# A helical minibinder against a DUF5615 family PIN-like protein

A valine on a target helix, flanked by glutamates and close to a loop, marks this site on a bacterial DUF5615 family PIN-like protein. The 68-residue binder meets it with two helices.

Target sequence: MKILLDHNLDRRLKNSLSDFECWTTQEMGWSNAQNGELLSLAEVEGFAVLLTADANIKAQQNLSGRLISVLVLRALNNRLVTHIEMLEDVRSELSKIRKGEVVEIFHR

Starting binder: QQPEITEEERELRAMYARLIEVLRALRRMGSPEARRLFRRGFRLLMEIFRAVQRVAYERRRRARAQQQ

This is the structural model for those sequences.
């Protein structure tokens, strides 16, 4: 499973996801891509999931018909340690997430 | 929980997936000409997806009307 880390996540988070093939939007050169453009770029490059802290993506994007899914980290802060604490839940959701789905994971 | 998709929507989704495969091939080539074709093809990909979304919205709208 190939995972794209959005630019609003600390890039060091991928070190704790070594069981997956992870890339950042910065590594792909997509730091300025937004909305549907990012999702279509990620689909072209074969990403299965976009991992993001952007809570607005669920309201702004209809993923019906998409080949990629989105997993949203919801927390009171977006520090690296907070997101690391969520990774057990992230792994659980990744095992059952389906194409075109937006899933939110809440810290606490 | 979505109504069964229409033949039109299924065809548009298939076009989207096929164009993704073409764009992946262009990305692997990496030549300046392949990059130019990629940009043009990517614009088409975005237009096709907008069509998928439009048809999917109409399907959901009809389903809601039938449930009334």
């Amino acid at each position: 499973m190939k995972i794209l880390l959005d630019h609003n996540l600390d890039r060091r988070l991928k070190n704790s996801l070594s069981d997956f093939e992870c890339w950042t939007t910065q590594e792909m050169g997509w730091s300025n891509a937004q909305n549907g453009e990012l999702l279509s770029l990620a689909e072209v490059e074969g990403f299965a999931v976009l991992l993001t802290a952007d809570a607005n993506i669920k309201a702004q994007q209809n993923l019906s018909g998409r080949l990629i899914s989105v997993l949203v980290l919801r927390a009171l802060n977006n520090r690296l340690v907070t997101h690391i604490e969520m990774l057990e839940d992230v792994r659980s959701e990744l095992s059952k997430i389906r194409k075109g789905e937006v899933v939110e994971i809440f810290h606490r | 929980q979505q109504p069964e998709i229409t033949e039109e929507e299924r065809e548009l989704r298939a076009m989207y997936a096929r164009l993704i495969e073409v764009l992946r091939a262009l990305r692997r080539m990496g030549s300046p000409e392949a990059r130019r074709l990629f940009r043009r093809g990517f614009r088409l990909l975005m237009e096709i997806f907008r069509a998928v979304q439009r048809v999917a919205y109409e399907r959901r709208r009809r389903a809601r009307a039938q449930q009334q």

Every structure and binding outcome here comes from prediction, and nothing was measured. Each round mutates the parent sequence, the best design so far, and is compared with it.

## The acidic helix and neighboring loop

Problem: What do Y16K in helix 1 and Q53E in helix 2 do together?

Solution: The pair is expected to hurt greatly, and the model cannot place the variant reliably. Binder Tyr16 hydrogen-bonds to target Ser40, Glu43 and Arg66, while binder Gln53 rests against target Asn62 and bonds to the Ser64 backbone. Glutamate cannot donate a hydrogen bond as glutamine can, but either mutation could be responsible.

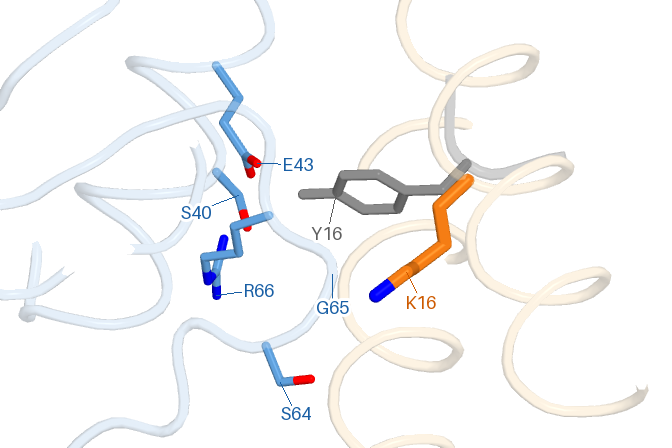
Y16K near target Ser40, Glu43 and Arg66, with the old side chain gray, the new one orange and target residues blue. Only one of the repeated predictions is pictured each time, with dashes for its possible hydrogen bonds; the text follows the consensus of the predictions, so the two can differ.

Problem: How does the binder respond to R27M and F49I, one in each helix?

Solution: The modelled interaction gets much weaker, with no dependable arrangement. Methionine cannot keep binder Arg27's salt bridge to target Glu45. Isoleucine also replaces binder Phe49, whose ring lies against target Gly65 and Arg66. The two effects cannot be separated.

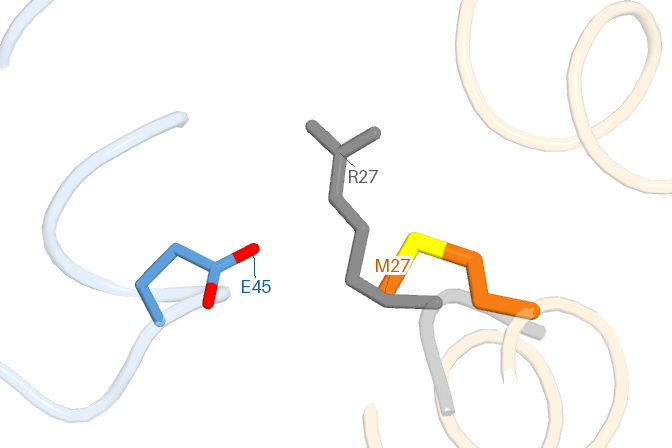
R27M beside target Glu45, overlaid on the parent's pose.

Problem: What follows from L23V and R24L, neighbors in helix 1?

Solution: They are predicted to be very damaging, leaving the binder's position uncertain. Both original residues touch target Val44, and binder Arg24 also hydrogen-bonds to the backbone of target Glu43 and Val44. Leucine's side chain cannot make those bonds, and the shorter valine may not reach its partner.

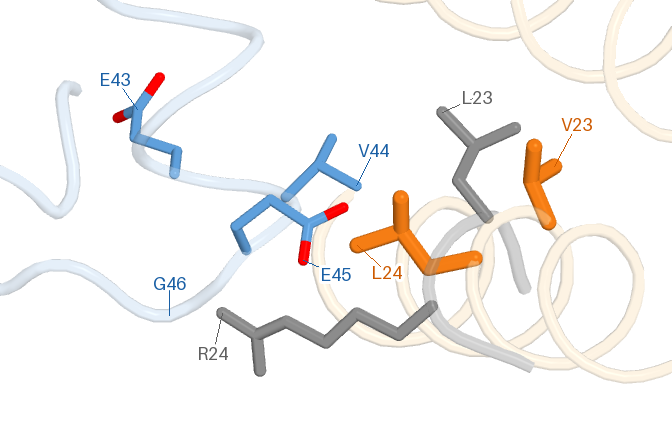
R24L and L23V near target Glu43, Val44, Glu45 and Gly46, overlaid on the parent's pose.

Problem: What is the effect of R27K in helix 1 with V52I in helix 2?

Solution: The variant ranks better and becomes the parent sequence. Binder Lys27 keeps the salt bridge to target Glu45 and now also lies against that residue. Binder Ile52 only grazes target Ser64, as valine did. Closer packing with the charge retained is a plausible explanation, though neither mutation is tested alone.

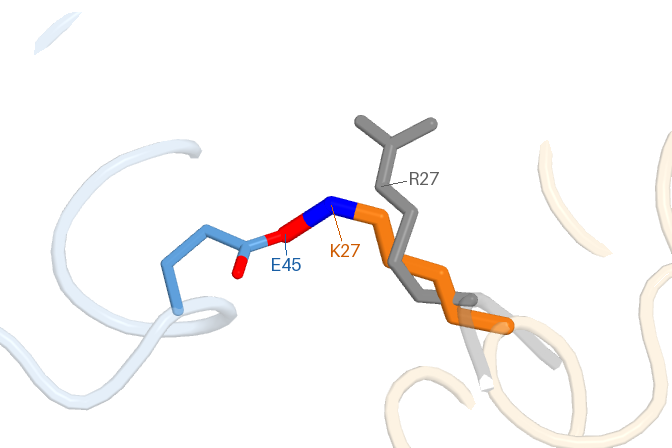
R27K beside target Glu45.

Problem: How do Y16L and R60M, one in each helix, compare with the parent?

Solution: The modelled interface deteriorates sharply, and no trustworthy placement emerges. Leucine has no polar group to replace binder Tyr16's bonds to target Ser40, Glu43 and Arg66. Binder Arg60 only brushes target Asn62, so position 16 is the likelier cause.

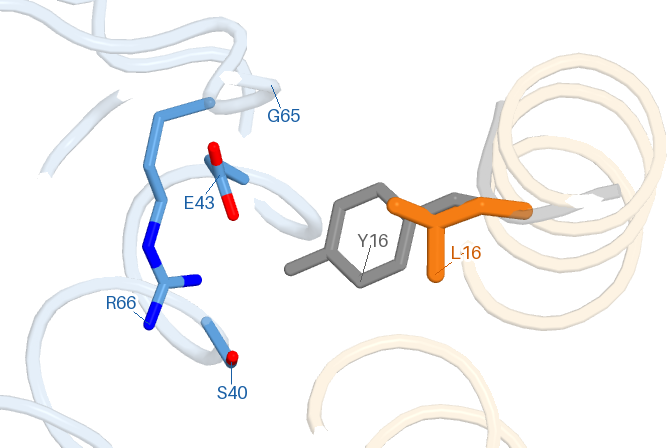
Y16L near target Ser40, Glu43, Gly65 and Arg66, overlaid on the parent's pose.

## The surface around target Val44

Problem: What happens with R24A in helix 1 plus F42E and L45I in helix 2?

Solution: This combination ranks far worse and cannot be positioned with confidence. Binder Phe42 covers target Glu37, Ser40, Leu41 and Val44, so glutamate would bring a negative charge onto hydrophobic residues and near another acid. Alanine also removes binder Arg24's hydrogen bonds. Binder Leu45 has only marginal contact to lose.

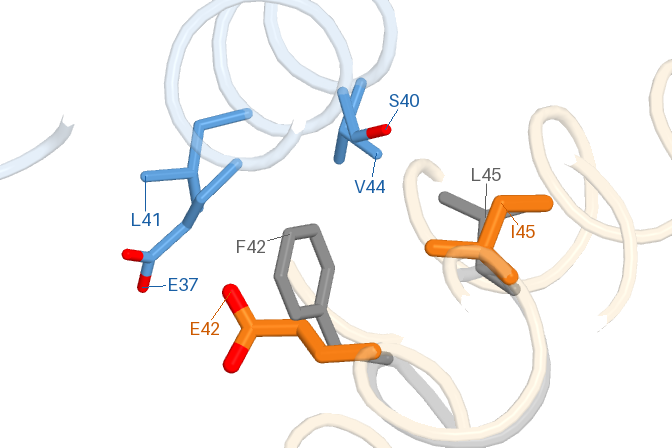
F42E and L45I near target Glu37, Ser40, Leu41 and Val44.

Problem: What comes of L23E in helix 1 with L45V and I52F in helix 2?

Solution: Together they are expected to hurt badly, and the binding arrangement is unresolved. Glutamate replaces binder Leu23 against target Val44, probably a poor setting for a charge. Binder Leu45 and Ile52 hardly meet the target, although resizing them could disturb the binder's own packing.

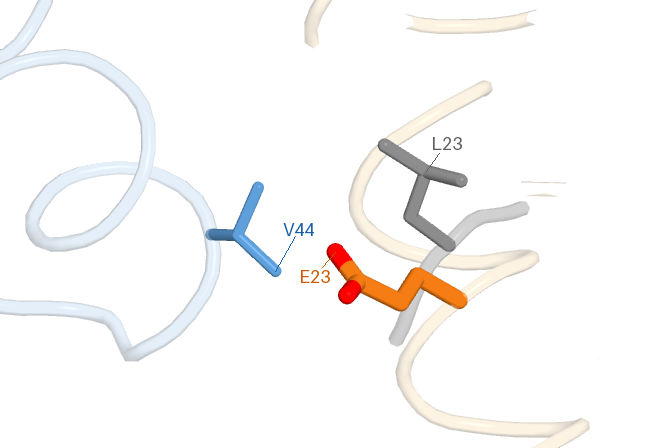
L23E beside target Val44, overlaid on the parent's pose.

Problem: How do R24W in helix 1 and F42L in helix 2 fare?

Solution: The modelled interaction gets weaker. Binder Trp24 still touches target Val44 but lacks arginine's backbone bonds. Binder Leu42 keeps target Glu37, Ser40 and Leu41 yet no longer reaches Val44. Elsewhere, binder Phe38 gains target Leu41 and binder Arg13 loses target Gly65. Hydrophobic contact alone appears not to replace what is lost.

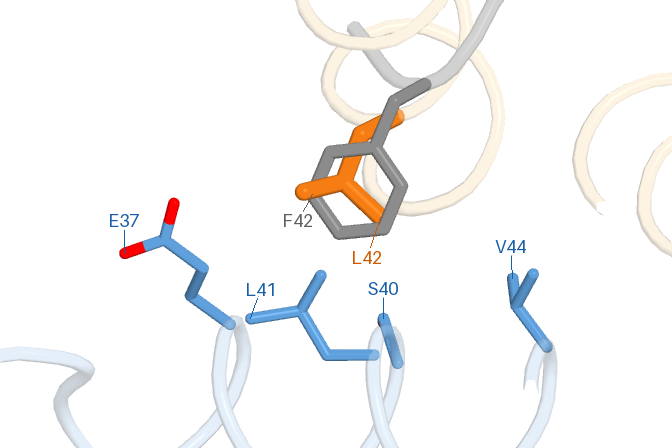
F42L near target Glu37, Ser40, Leu41 and Val44.

Problem: What do F38W and R60E, both in helix 2, change?

Solution: The pair is predicted to be advantageous, and both enter the parent sequence. The contacts offer little explanation. Binder Phe38 rested on target Val44, whereas Trp38 only skims Leu41 and Val44. Binder Glu60 remains marginal to target Asn62. Binder Tyr16 does gain contact with target Leu67, perhaps through a small shift in seating.

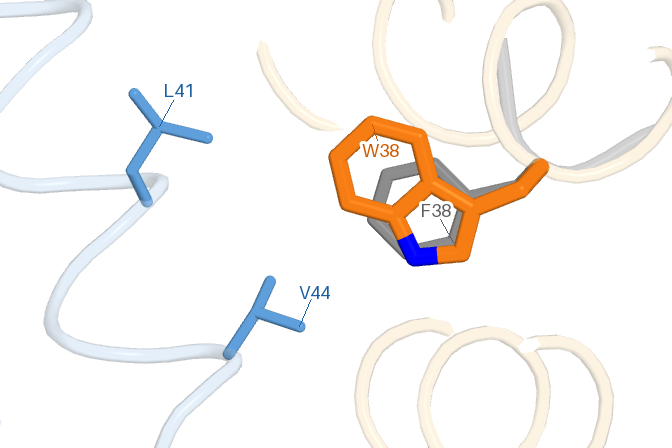
F38W beside target Leu41 and Val44.

## Between target Glu43 and the loop

Problem: What results from Y16K in helix 1 with Y57D in helix 2?

Solution: The design ranks worse. Binder Lys16 forms a salt bridge with target Glu43 and bonds to the Gly65 backbone, but gives up tyrosine's links to Ser40, Arg66 and Leu67. Binder Ile20 also loses target Glu43. Binder Asp57 grazes target Asn62, where tyrosine had no consistent contact. Either the exchange at 16 or the added acid could be the cost.

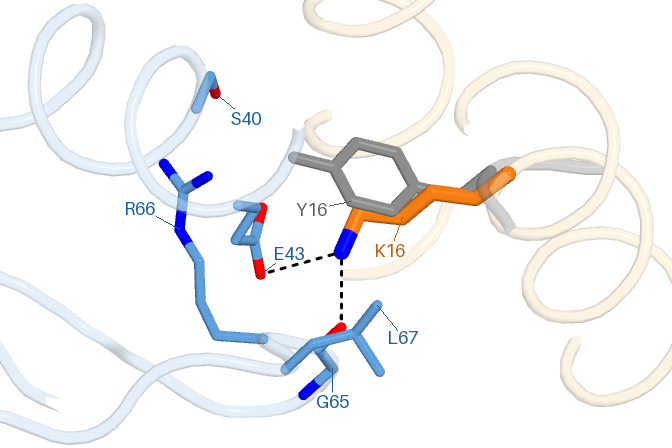
Y16K near target Ser40, Glu43, Gly65, Arg66 and Leu67.

Problem: What do Y16K and Q53E do in the current parent sequence?

Solution: Again they are predicted to be highly damaging, and no reliable complex forms in the model. Binder Tyr16's network is removed, and binder Gln53, now bonded to the target Asn62 backbone, becomes an acid. Since Y16K keeps a defined position alongside Y57D, suspicion falls on Q53E or on this particular pairing.

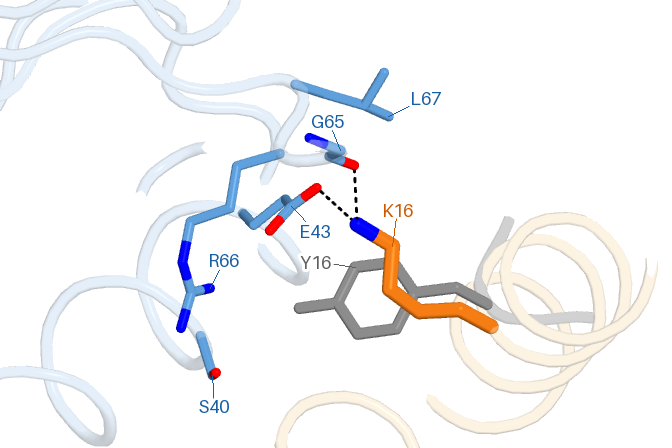
Y16K among target Ser40, Glu43, Gly65, Arg66 and Leu67.

## Along the target helix

Problem: How does the design take Y16D in helix 1 and F42W in helix 2?

Solution: The modelled interface deteriorates severely, leaving the placement in doubt. Aspartate is much shorter than binder Tyr16 and may be repelled by target Glu43. Tryptophan may be too bulky where binder Phe42 fits against target Leu41 and Val44. Either could suffice.

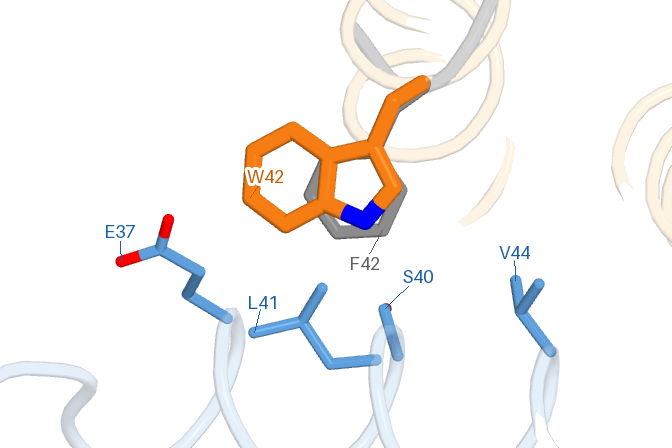
F42W near target Glu37, Ser40, Leu41 and Val44, overlaid on the parent's pose.

Problem: Where do R24H in helix 1 and E60D in helix 2 leave the design?

Solution: It ranks far worse. Binder His24 still touches target Val44 and bonds to its backbone, but misses the Glu43 backbone. Binder Asp60 loses a faint contact with target Asn62. The visible changes are small for so large a drop; arginine's reach and positive charge may matter beside these acidic residues.

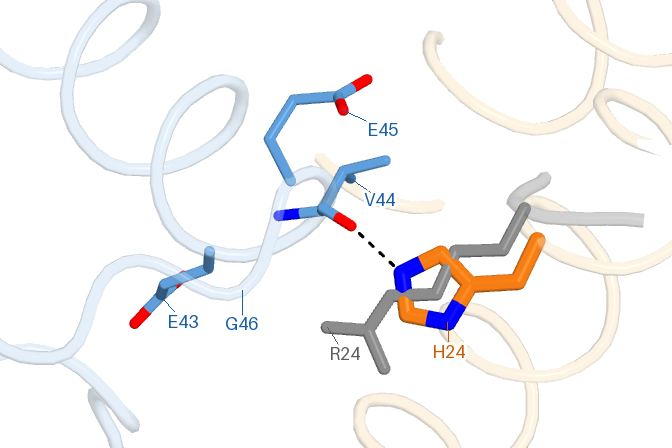
R24H near target Glu43, Val44, Glu45 and Gly46.

Problem: What is predicted for R13S in helix 1 with F42R in helix 2?

Solution: The modelled interaction gets far weaker, without a credible binding position. Serine is probably too short to keep binder Arg13's bond to target Ser64. Arginine at binder position 42 might complement target Glu37, but would put a charge against Leu41 and Val44.

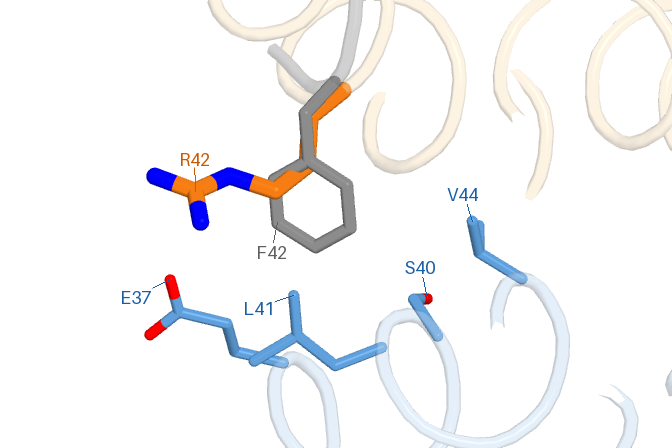
F42R near target Glu37, Ser40, Leu41 and Val44.

Problem: What do W38M and R59N, both in helix 2, bring?

Solution: They are expected to hurt substantially. Binder Met38 skims target Val44 but loses tryptophan's light touch on Leu41, and binder Asn59 loses arginine's slight contact with target Ser64. Such minor losses do not explain the result.

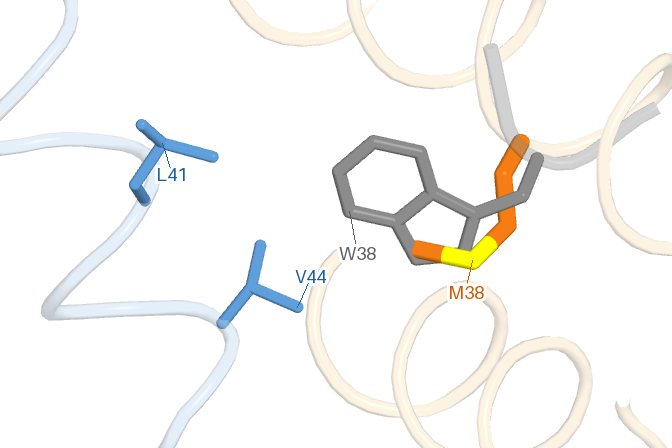
W38M beside target Leu41 and Val44.

## The loop from target Asn62 to Leu67

Problem: What is the outcome of Y16K in helix 1 with F49Q and A51G in helix 2?

Solution: The modelled interface improves, and all three are kept. Binder Lys16 forms a salt bridge with target Glu43, bonds to the Gly65 backbone and retains contact with Leu67, despite the nearby positive charge of Arg66. Binder Gln49 stays against target Arg66 and adds a bond to the Ser64 backbone, which phenylalanine's side chain cannot make. Binder position 51 has no consistent target contact before or after.

Binder Gln53 gains packing against target Asn62, while binder Arg13 loses its bond to target Ser64 and binder Ile20 loses target Glu43. Given its earlier results, Lys16 seems to depend on its companions, possibly Gln49, but no mutation is isolated.

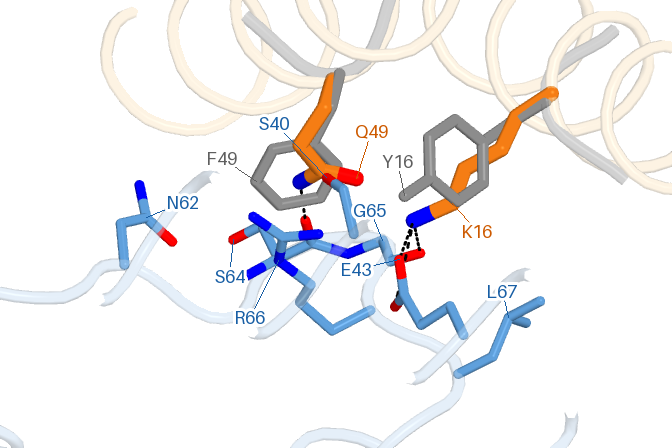
Y16K and F49Q near target Glu43, Ser64, Gly65, Arg66 and Leu67.

## What this target wants

The best design overall carries Y16K, R27K, F38W, F49Q, A51G, V52I and R60E. It ranks far better than the start, with a confidently predicted interface.

Final binder: QQPEITEEERELRAMKARLIEVLRALKRMGSPEARRLWRRGFRLLMEIQRGIQRVAYERERRARAQQQ

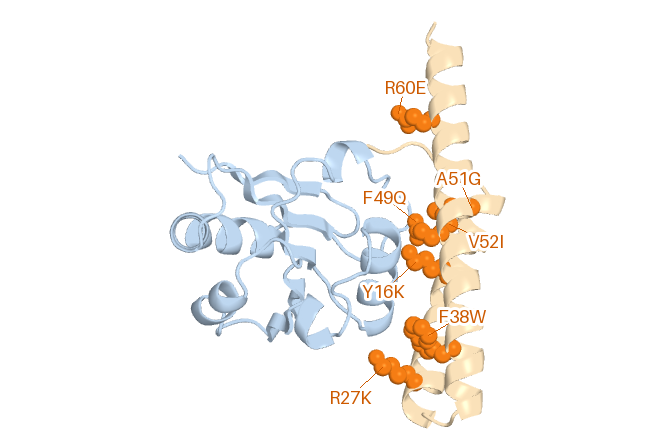
The whole final complex, with the target pale blue, the binder pale orange and side chains that differ from the start as orange spheres.

The predictions favor hydrophobic cover for target Val44 and Leu41, supplied by binder Ile20, Leu23, Trp38 and Phe42, with binder Met46 against target Glu37. Every variant replacing Phe42 ranks worse, whether the substitute is smaller, larger or charged.

Along the acidic edge, they favor binder Arg24 bonding to the target backbone and a positive residue at 27 facing target Glu45. Binder position 16 suits a long hydrogen-bond donor that reaches target Glu43: tyrosine, or lysine alongside Gln49 and Gly51. At the loop, the neutral amides of binder Gln49 and Gln53 bond to the backbone of target Ser64 and Asn62, with binder Ile52 resting against Ser64.

The predictions argue against acids at binder positions 16, 23, 42 and 53, replacing Arg24, and losing the charge at 27. Because every round combines mutations, these single-position preferences remain inferences.